An aspartate sits partway along a helix of our target, a two-component response regulator from Gammaproteobacteria, with an isoleucine one turn before it and a valine one turn after. This mix of charge and exposed hydrophobic surface is what our nanobody faces.

Here is the target: MRSKLLIVEGNQDIAGILADYFEVQGAEVDFATNGELGFKLALESNFDAIILDLMLPKMDGLSVAKELRKQGCTTPILMLTALDDKQDLLNGFESGADDYLAKPFDLDVLNARISALIKRQQGRRSLRHIKIRQPRVKHG

And here is the starting nanobody: QVQLQESGGGLVQAGGSLRLSCVASGRSISDYTMVWFRQAPGKERKFVAAIFRSITMYAESVKGRFTISRDNAKNTVHLQMNSLKPEDTAVYYCHSGYSSKKTHYWGKGTQVTVSS

Backbone model:
Amino acid sequence: MRSKLLIVEGNQDIAGILADYFEVQGAEVDFATNGELGFKLALESNFDAIILDLMLPKMDGLSVAKELRKQGCTTPILMLTALDDKQDLLNGFESGADDYLAKPFDLDVLNARISALIKRQQGRRSLRHIKIRQPRVKHG
Amino acid sequence: QVQLQESGGGLVQAGGSLRLSCVASGRSISDYTMVWFRQAPGKERKFVAAIFRSITMYAESVKGRFTISRDNAKNTVHLQMNSLKPEDTAVYYCHSGYSSKKTHYWGKGTQVTVSS
């Protein structure tokens, strides 16, 4: 199964390395260089997860996450943050992000965190469909 | 037609050093992500280090010991590996890619073996 990822990162060189890394892992990757574009793409396309930098031009990552949730977007969001302030961590929870990872980060750790978020979302979808449909047992 | 050729692998004692090189043809490395991956026997391929323009990234397991660099004039990427450990034993692959074009190129790999 090929995951579709959105990377929202203002530093194009970092974004390039991230995109390449995840494409090697088998993902389909789109990227945005600022928060406004990231917000727009996240609403226009179905992504399995979003990697969202906190410090973005135009519209910061907290605002992007918050606005996406206001629009009903449930796509898993992993926030990349500089963890030098407890307030940034608390604001991340209030913004609707699902996980966060401090810079500098290990790419294999980032991949593991993203994979877990995607699997958790897919598991919830499968369980919800089973319960909502009220499964009928059919024999044959 | 992009081709990547690794060299510089070999057998070295723990604590030693090796310098890997990856020469590219058909593509200017200054415009593309260049990455080293490694694969130990029976294990999945793992990220080692990447360079793109001014940015370098390293796997935590090699940070402080390995240095990725490039020579744009020779279209070559290097991996300087210091303080080598037996767990660094693997085939090391050079990789070049650019996500927007979804093209990925791999070298054939070079064996690094670190004896205790």

Numbering runs sequentially along each chain, without an antibody scheme. The structures are models, and every effect on binding comes from a computed interface score rather than an experiment.

That aspartate is the target's Asp20, and the binder's His95 hydrogen-bonds to it. The binder's CDR2 covers Asp13, Ile14 and Ile17, while its framework residues Phe37, Phe47 and Trp106 lie against Tyr21, Val24 and Leu107. Each candidate is made from, and compared with, the best design so far, which we call the template. Mutations are always in the binder.

We begin in CDR3 with His95→Trp + Ser99→Arg, a pair predicted to be harmless, though no improvement. Tryptophan gives up the hydrogen bond to the target's Asp20 but rests against both Asp20 and Val24. Position 99 trades its contact with Ala19 for a backbone hydrogen bond to Asp20. Losses and gains may cancel, and the template stays.

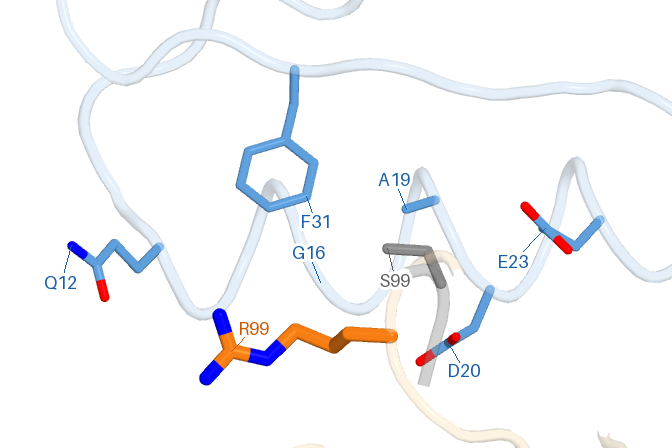
Ser99→Arg near the target's Ala19, Asp20 and Glu23, with the old side chain in gray, the new one in orange and target residues in blue. Dashes in these pictures mark polar contacts in a single prediction; only those that persist from model to model count as bonds in the text.

Met57→Glu, in CDR2, is predicted to be very damaging. Methionine lies in a hydrophobic patch formed by the target's Ile14, Ile17, Phe105 and Leu107. With glutamate, the complex cannot be modelled reliably, plausibly because burying a carboxylate there costs too much. We keep methionine.

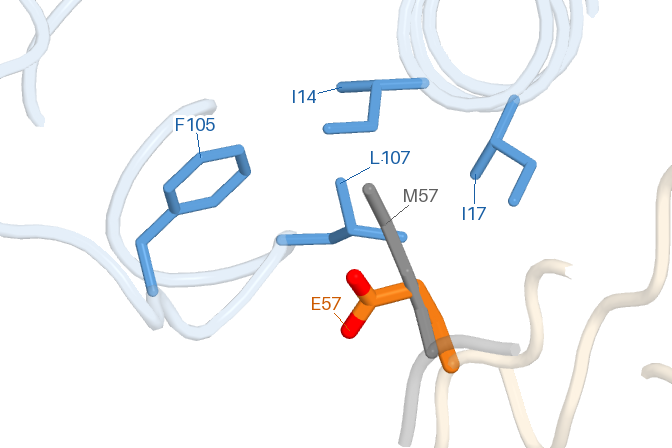
Met57→Glu beside the target's Ile14, Ile17, Phe105 and Leu107.

Ile29→Phe, in CDR1, is predicted to strengthen binding greatly. Neither side chain makes lasting contact with the target, and the binder even loses the contacts of Ala50 with Ile17 and Ser99 with Ala19. The contacts do not explain the gain, though an effect on loop shape is conceivable. This candidate becomes the template.

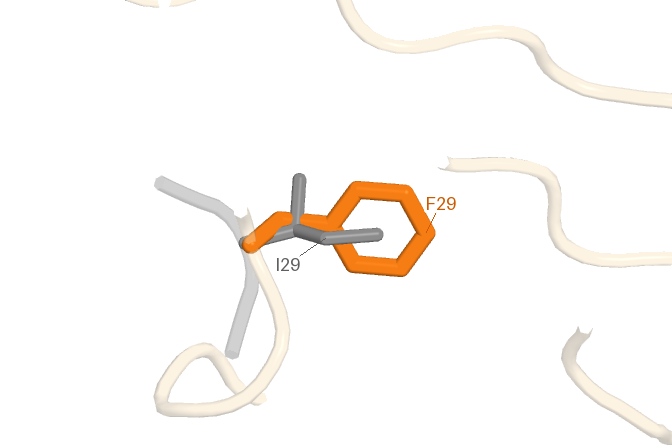
Ile29→Phe, with no target residue near enough to be drawn.

Next comes Met57→Trp + Gly97→Arg, computed to be highly unfavorable. Tryptophan reaches the target's Phe105 but leaves Ile14. Arginine, replacing a glycine that only grazes Asp20, forms a salt bridge with it and touches Gly16. However, the binder shifts, and a salt bridge that the template makes between its Lys102 and the target's Glu23 disappears. Either large side chain could be displacing it, and we take neither.

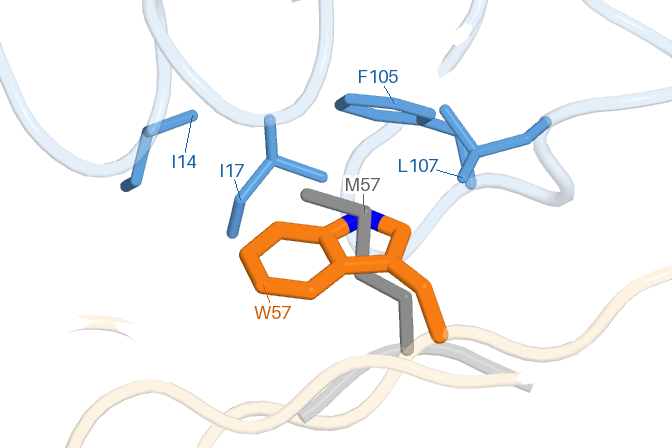
Met57→Trp among the target's Ile14, Ile17, Phe105 and Leu107.

On its own, Lys102→Met is predicted to weaken binding sharply. Besides pairing with the target's Glu23, this CDR3 lysine hydrogen-bonds to the backbone of Val29. Methionine has a similar reach but no charged tip, and merely brushes Arg2 and Glu23. The ammonium group appears to be what matters, so lysine stays.

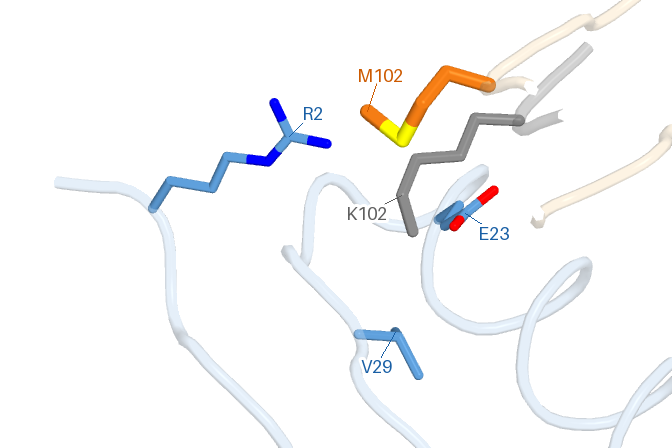
Lys102→Met near the target's Arg2, Glu23 and Val29.

His95→Leu is far inferior by the score. Leucine keeps the contact with the target's Val24 but loses both the packing and the hydrogen bond at Asp20. The binder's Thr33 and the backbone of Ser99 pick up hydrogen bonds to Asp20, apparently without making up the loss. Since tryptophan was tolerated in its pair, a flat ring spanning Asp20 and Val24 may count as much as the hydrogen bond. The template is unchanged.

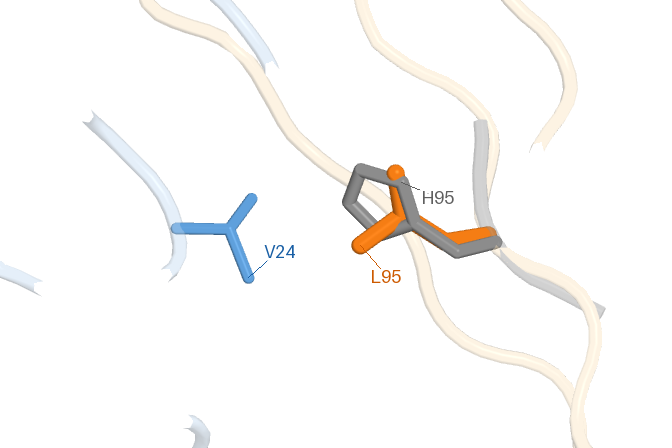
His95→Leu beside the target's Val24, with the old binder laid onto the new pose.

Back in CDR2, Phe52→Leu + Ile55→Glu is predicted to be advantageous. Leucine covers the target's Asp13, Gly16 and Ile17, just as phenylalanine does. Glutamate lets go of Ile17, stays against Asp13 and Ile14, and adds a hydrogen bond to Asn11, while the binder's Ala50 regains Ile17. A polar tip may suit this edge of the hydrophobic patch, although we cannot divide the credit. Both mutations enter the template.

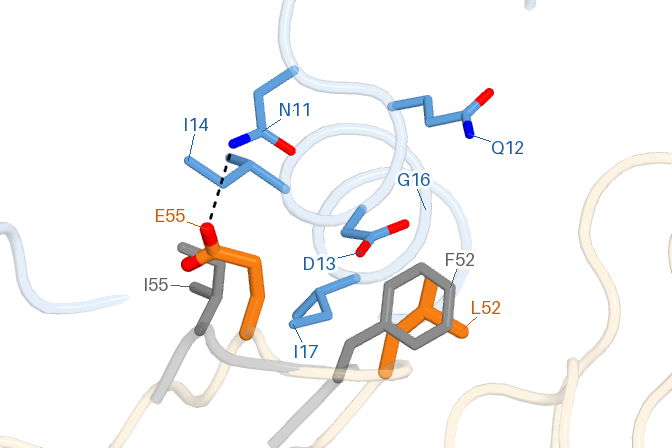
Phe52→Leu + Ile55→Glu facing the target's Asn11, Asp13, Ile14, Gly16 and Ile17.

Leu52→Val + Gly97→Ala is predicted to be very harmful. The shorter valine keeps the target's Asp13 and Ile17 but no longer reaches Gly16. Alanine now presses against Asp20, where glycine hardly touches. Lost coverage, crowding or a strained CDR3 backbone could each contribute, and we drop the pair.

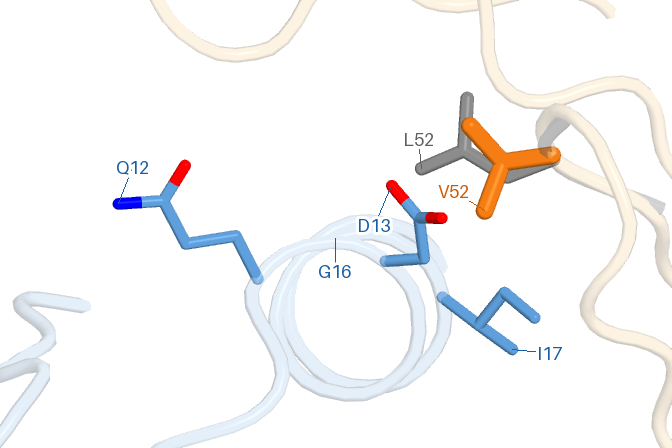
Leu52→Val beside the target's Asp13, Gly16 and Ile17.

Arg53→Gly + Thr103→Glu is computed to be favorable. Glycine gives up arginine's salt bridge with the target's Asp13, and position 103 has no stable target contact before or after. Elsewhere, the binder's Ser100 gains a contact with Phe31, and its Glu60 loses its packing and backbone hydrogen bond with Asp106, a residue of like charge. These contacts offer no clear explanation, but the salt bridge seems dispensable. This is our new template.

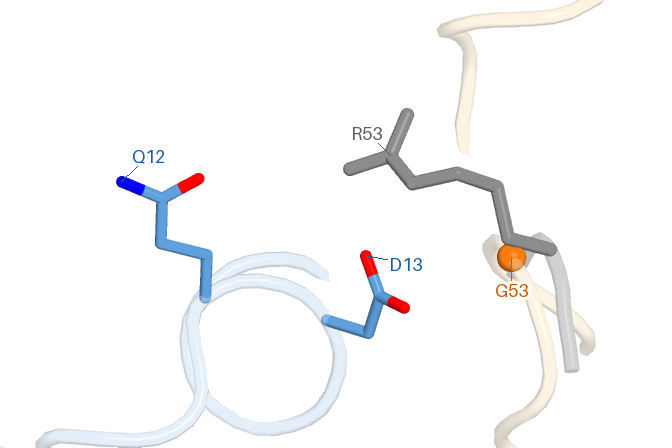
Arg53→Gly near the target's Gln12 and Asp13.

With Tyr32→Trp + Leu52→Phe, the candidate is inferior by the score. Position 32, in CDR1, has no persistent target contact either way, and phenylalanine touches the same Asp13, Gly16 and Ile17 as leucine. Hydrogen bonds appear elsewhere, including one from the binder's Ser54 to Asp13, while Ser100 leaves the target's Phe31. No clear cause emerges, and the template stands.

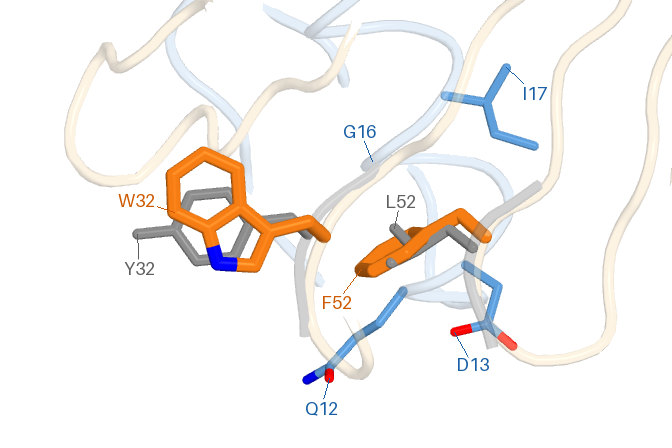
Tyr32→Trp + Leu52→Phe, shown with the target's Gln12, Asp13, Gly16 and Ile17.

Glu55→Trp + Ser99→Gly is predicted to weaken binding substantially. Tryptophan lies against the target's Asn11, Asp13 and Ile14, but the hydrogen bond to Asn11 is gone. Glycine removes the hydrogen bond that Ser99 makes to Glu23 in this template. Either loss could be responsible, and we keep both original residues.

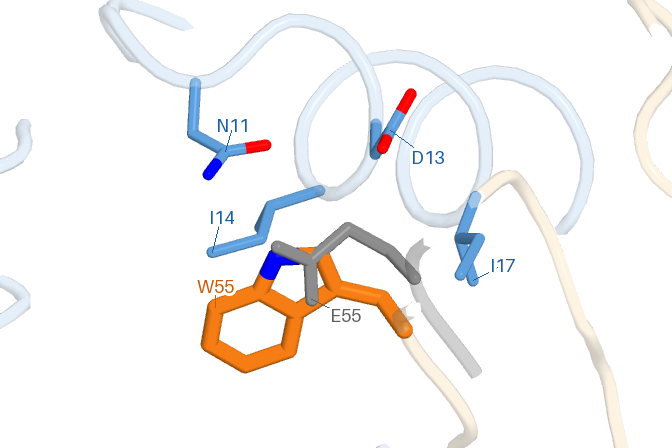
Glu55→Trp beside the target's Asn11, Asp13, Ile14 and Ile17.

Met57→Phe + Gly97→His is computed to be strongly unfavorable. In the template, methionine fits against the target's Ile14, Ile17 and Leu107, and glycine just skims Asp20. The candidate has no trustworthy modelled arrangement, so we have no new contacts to read. Rigid rings may be too bulky at one site or both, and we set it aside.

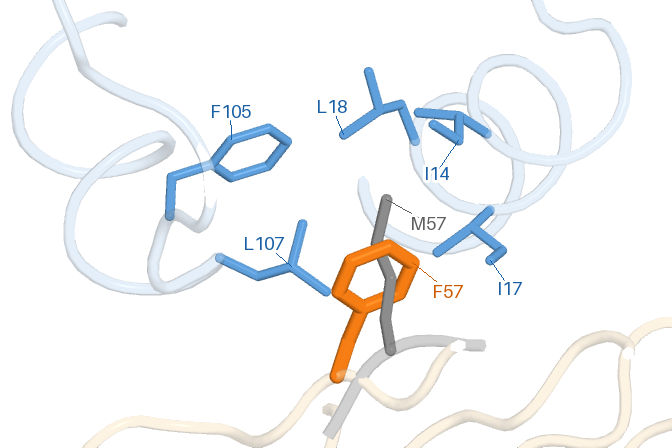
Met57→Phe with the target's Ile14, Ile17, Leu18, Phe105 and Leu107.

Leu52→Val + Ser100→Thr is predicted to be harmful. Valine again falls short of the target's Gly16, while threonine preserves serine's contact with Phe31. The binder's Met57 also trades Ile14 for Phe105. Both candidates with Val52 lose ground, which suggests that length matters here, though neither isolates it. The template holds.

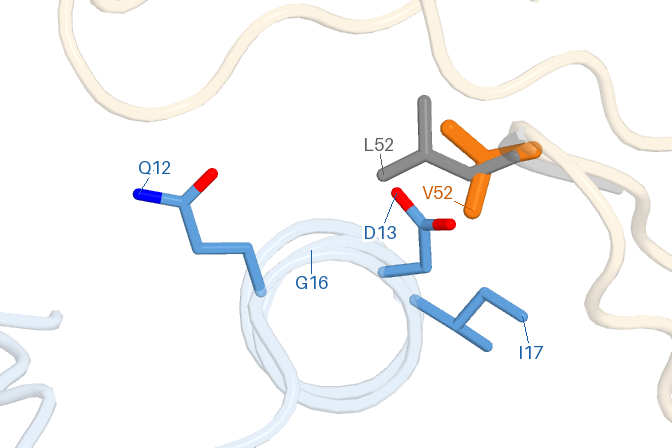
Leu52→Val near the target's Asp13, Gly16 and Ile17.

For Gly53→Tyr + Gly97→Arg, the predicted damage is large. The two glycines make only glancing contact with the target's Asp13 and Asp20, respectively, and with both replaced the complex cannot be modelled with confidence. Position 53 has accommodated arginine before, so suspicion falls more on a lack of room at 97. Both glycines stay.

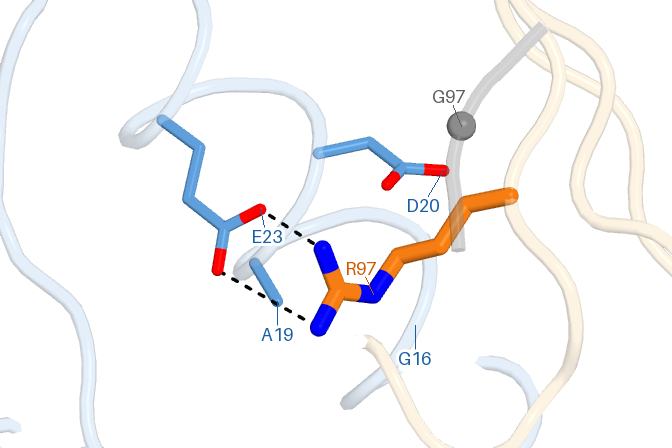
Gly97→Arg facing the target's Gly16, Ala19, Asp20 and Glu23.

His95→Arg is predicted to weaken binding markedly. Arginine keeps the contact with the target's Val24 and replaces the hydrogen bond to Asp20 with a salt bridge. But the binder's Lys102 loses its salt bridge to Glu23, and His104 loses its hydrogen bonds to Asp20 and Glu23. The long, charged side chain seems to disrupt more than it adds, so histidine remains.

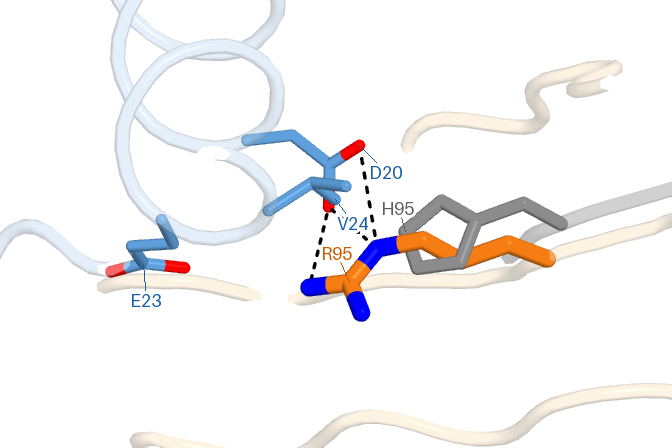
His95→Arg beside the target's Asp20, Glu23 and Val24.

The best design, then, carries Ile29→Phe + Phe52→Leu + Arg53→Gly + Ile55→Glu + Thr103→Glu. It is far superior to the start by the score, and its interface is modelled with confidence.

Its sequence is: QVQLQESGGGLVQAGGSLRLSCVASGRSFSDYTMVWFRQAPGKERKFVAAILGSETMYAESVKGRFTISRDNAKNTVHLQMNSLKPEDTAVYYCHSGYSSKKEHYWGKGTQVTVSS

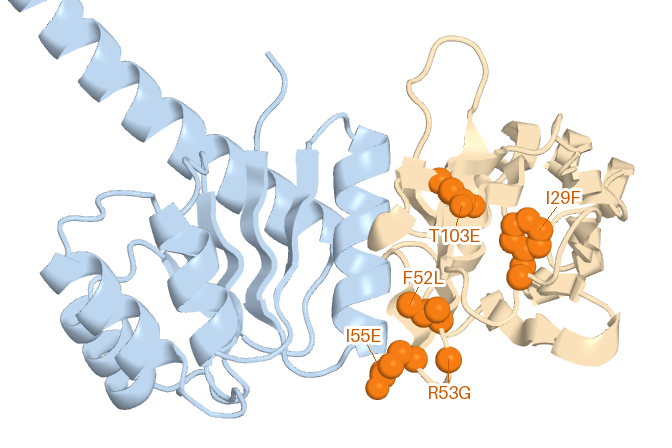
The whole final complex, with the target in pale blue, the binder in pale orange and the side chains that differ from the start as orange spheres.

So what does this target want? At its Asp20 and Glu23, the predictions favor a polar network from the binder's CDR3: histidines at 95 and 104, serine at 99 and, with direct support from a single mutation, lysine at 102. They disfavor leucine or arginine at 95. Glycine looks safest at 97, since every replacement fares much worse, although always alongside another mutation.

Over the target's Ile14, Ile17 and Leu107, the predictions favor a flexible, hydrophobic methionine at 57, with glutamate and probably aromatic rings to be avoided. They lean toward leucine at 52, long enough to reach Gly16, and a hydrogen-bonding glutamate at 55 beside Asn11. The framework's Phe37, Phe47 and Trp106 cover Tyr21, Val24 and Leu107, but no candidate tests them.

The predictions also favor phenylalanine at 29, and Gly53 together with Glu103, for reasons the contacts leave open. They do not reward simply aiming arginines at this acidic helix: both new salt bridges to Asp20 come with the loss of Lys102's bridge to Glu23, and with much weaker predicted binding.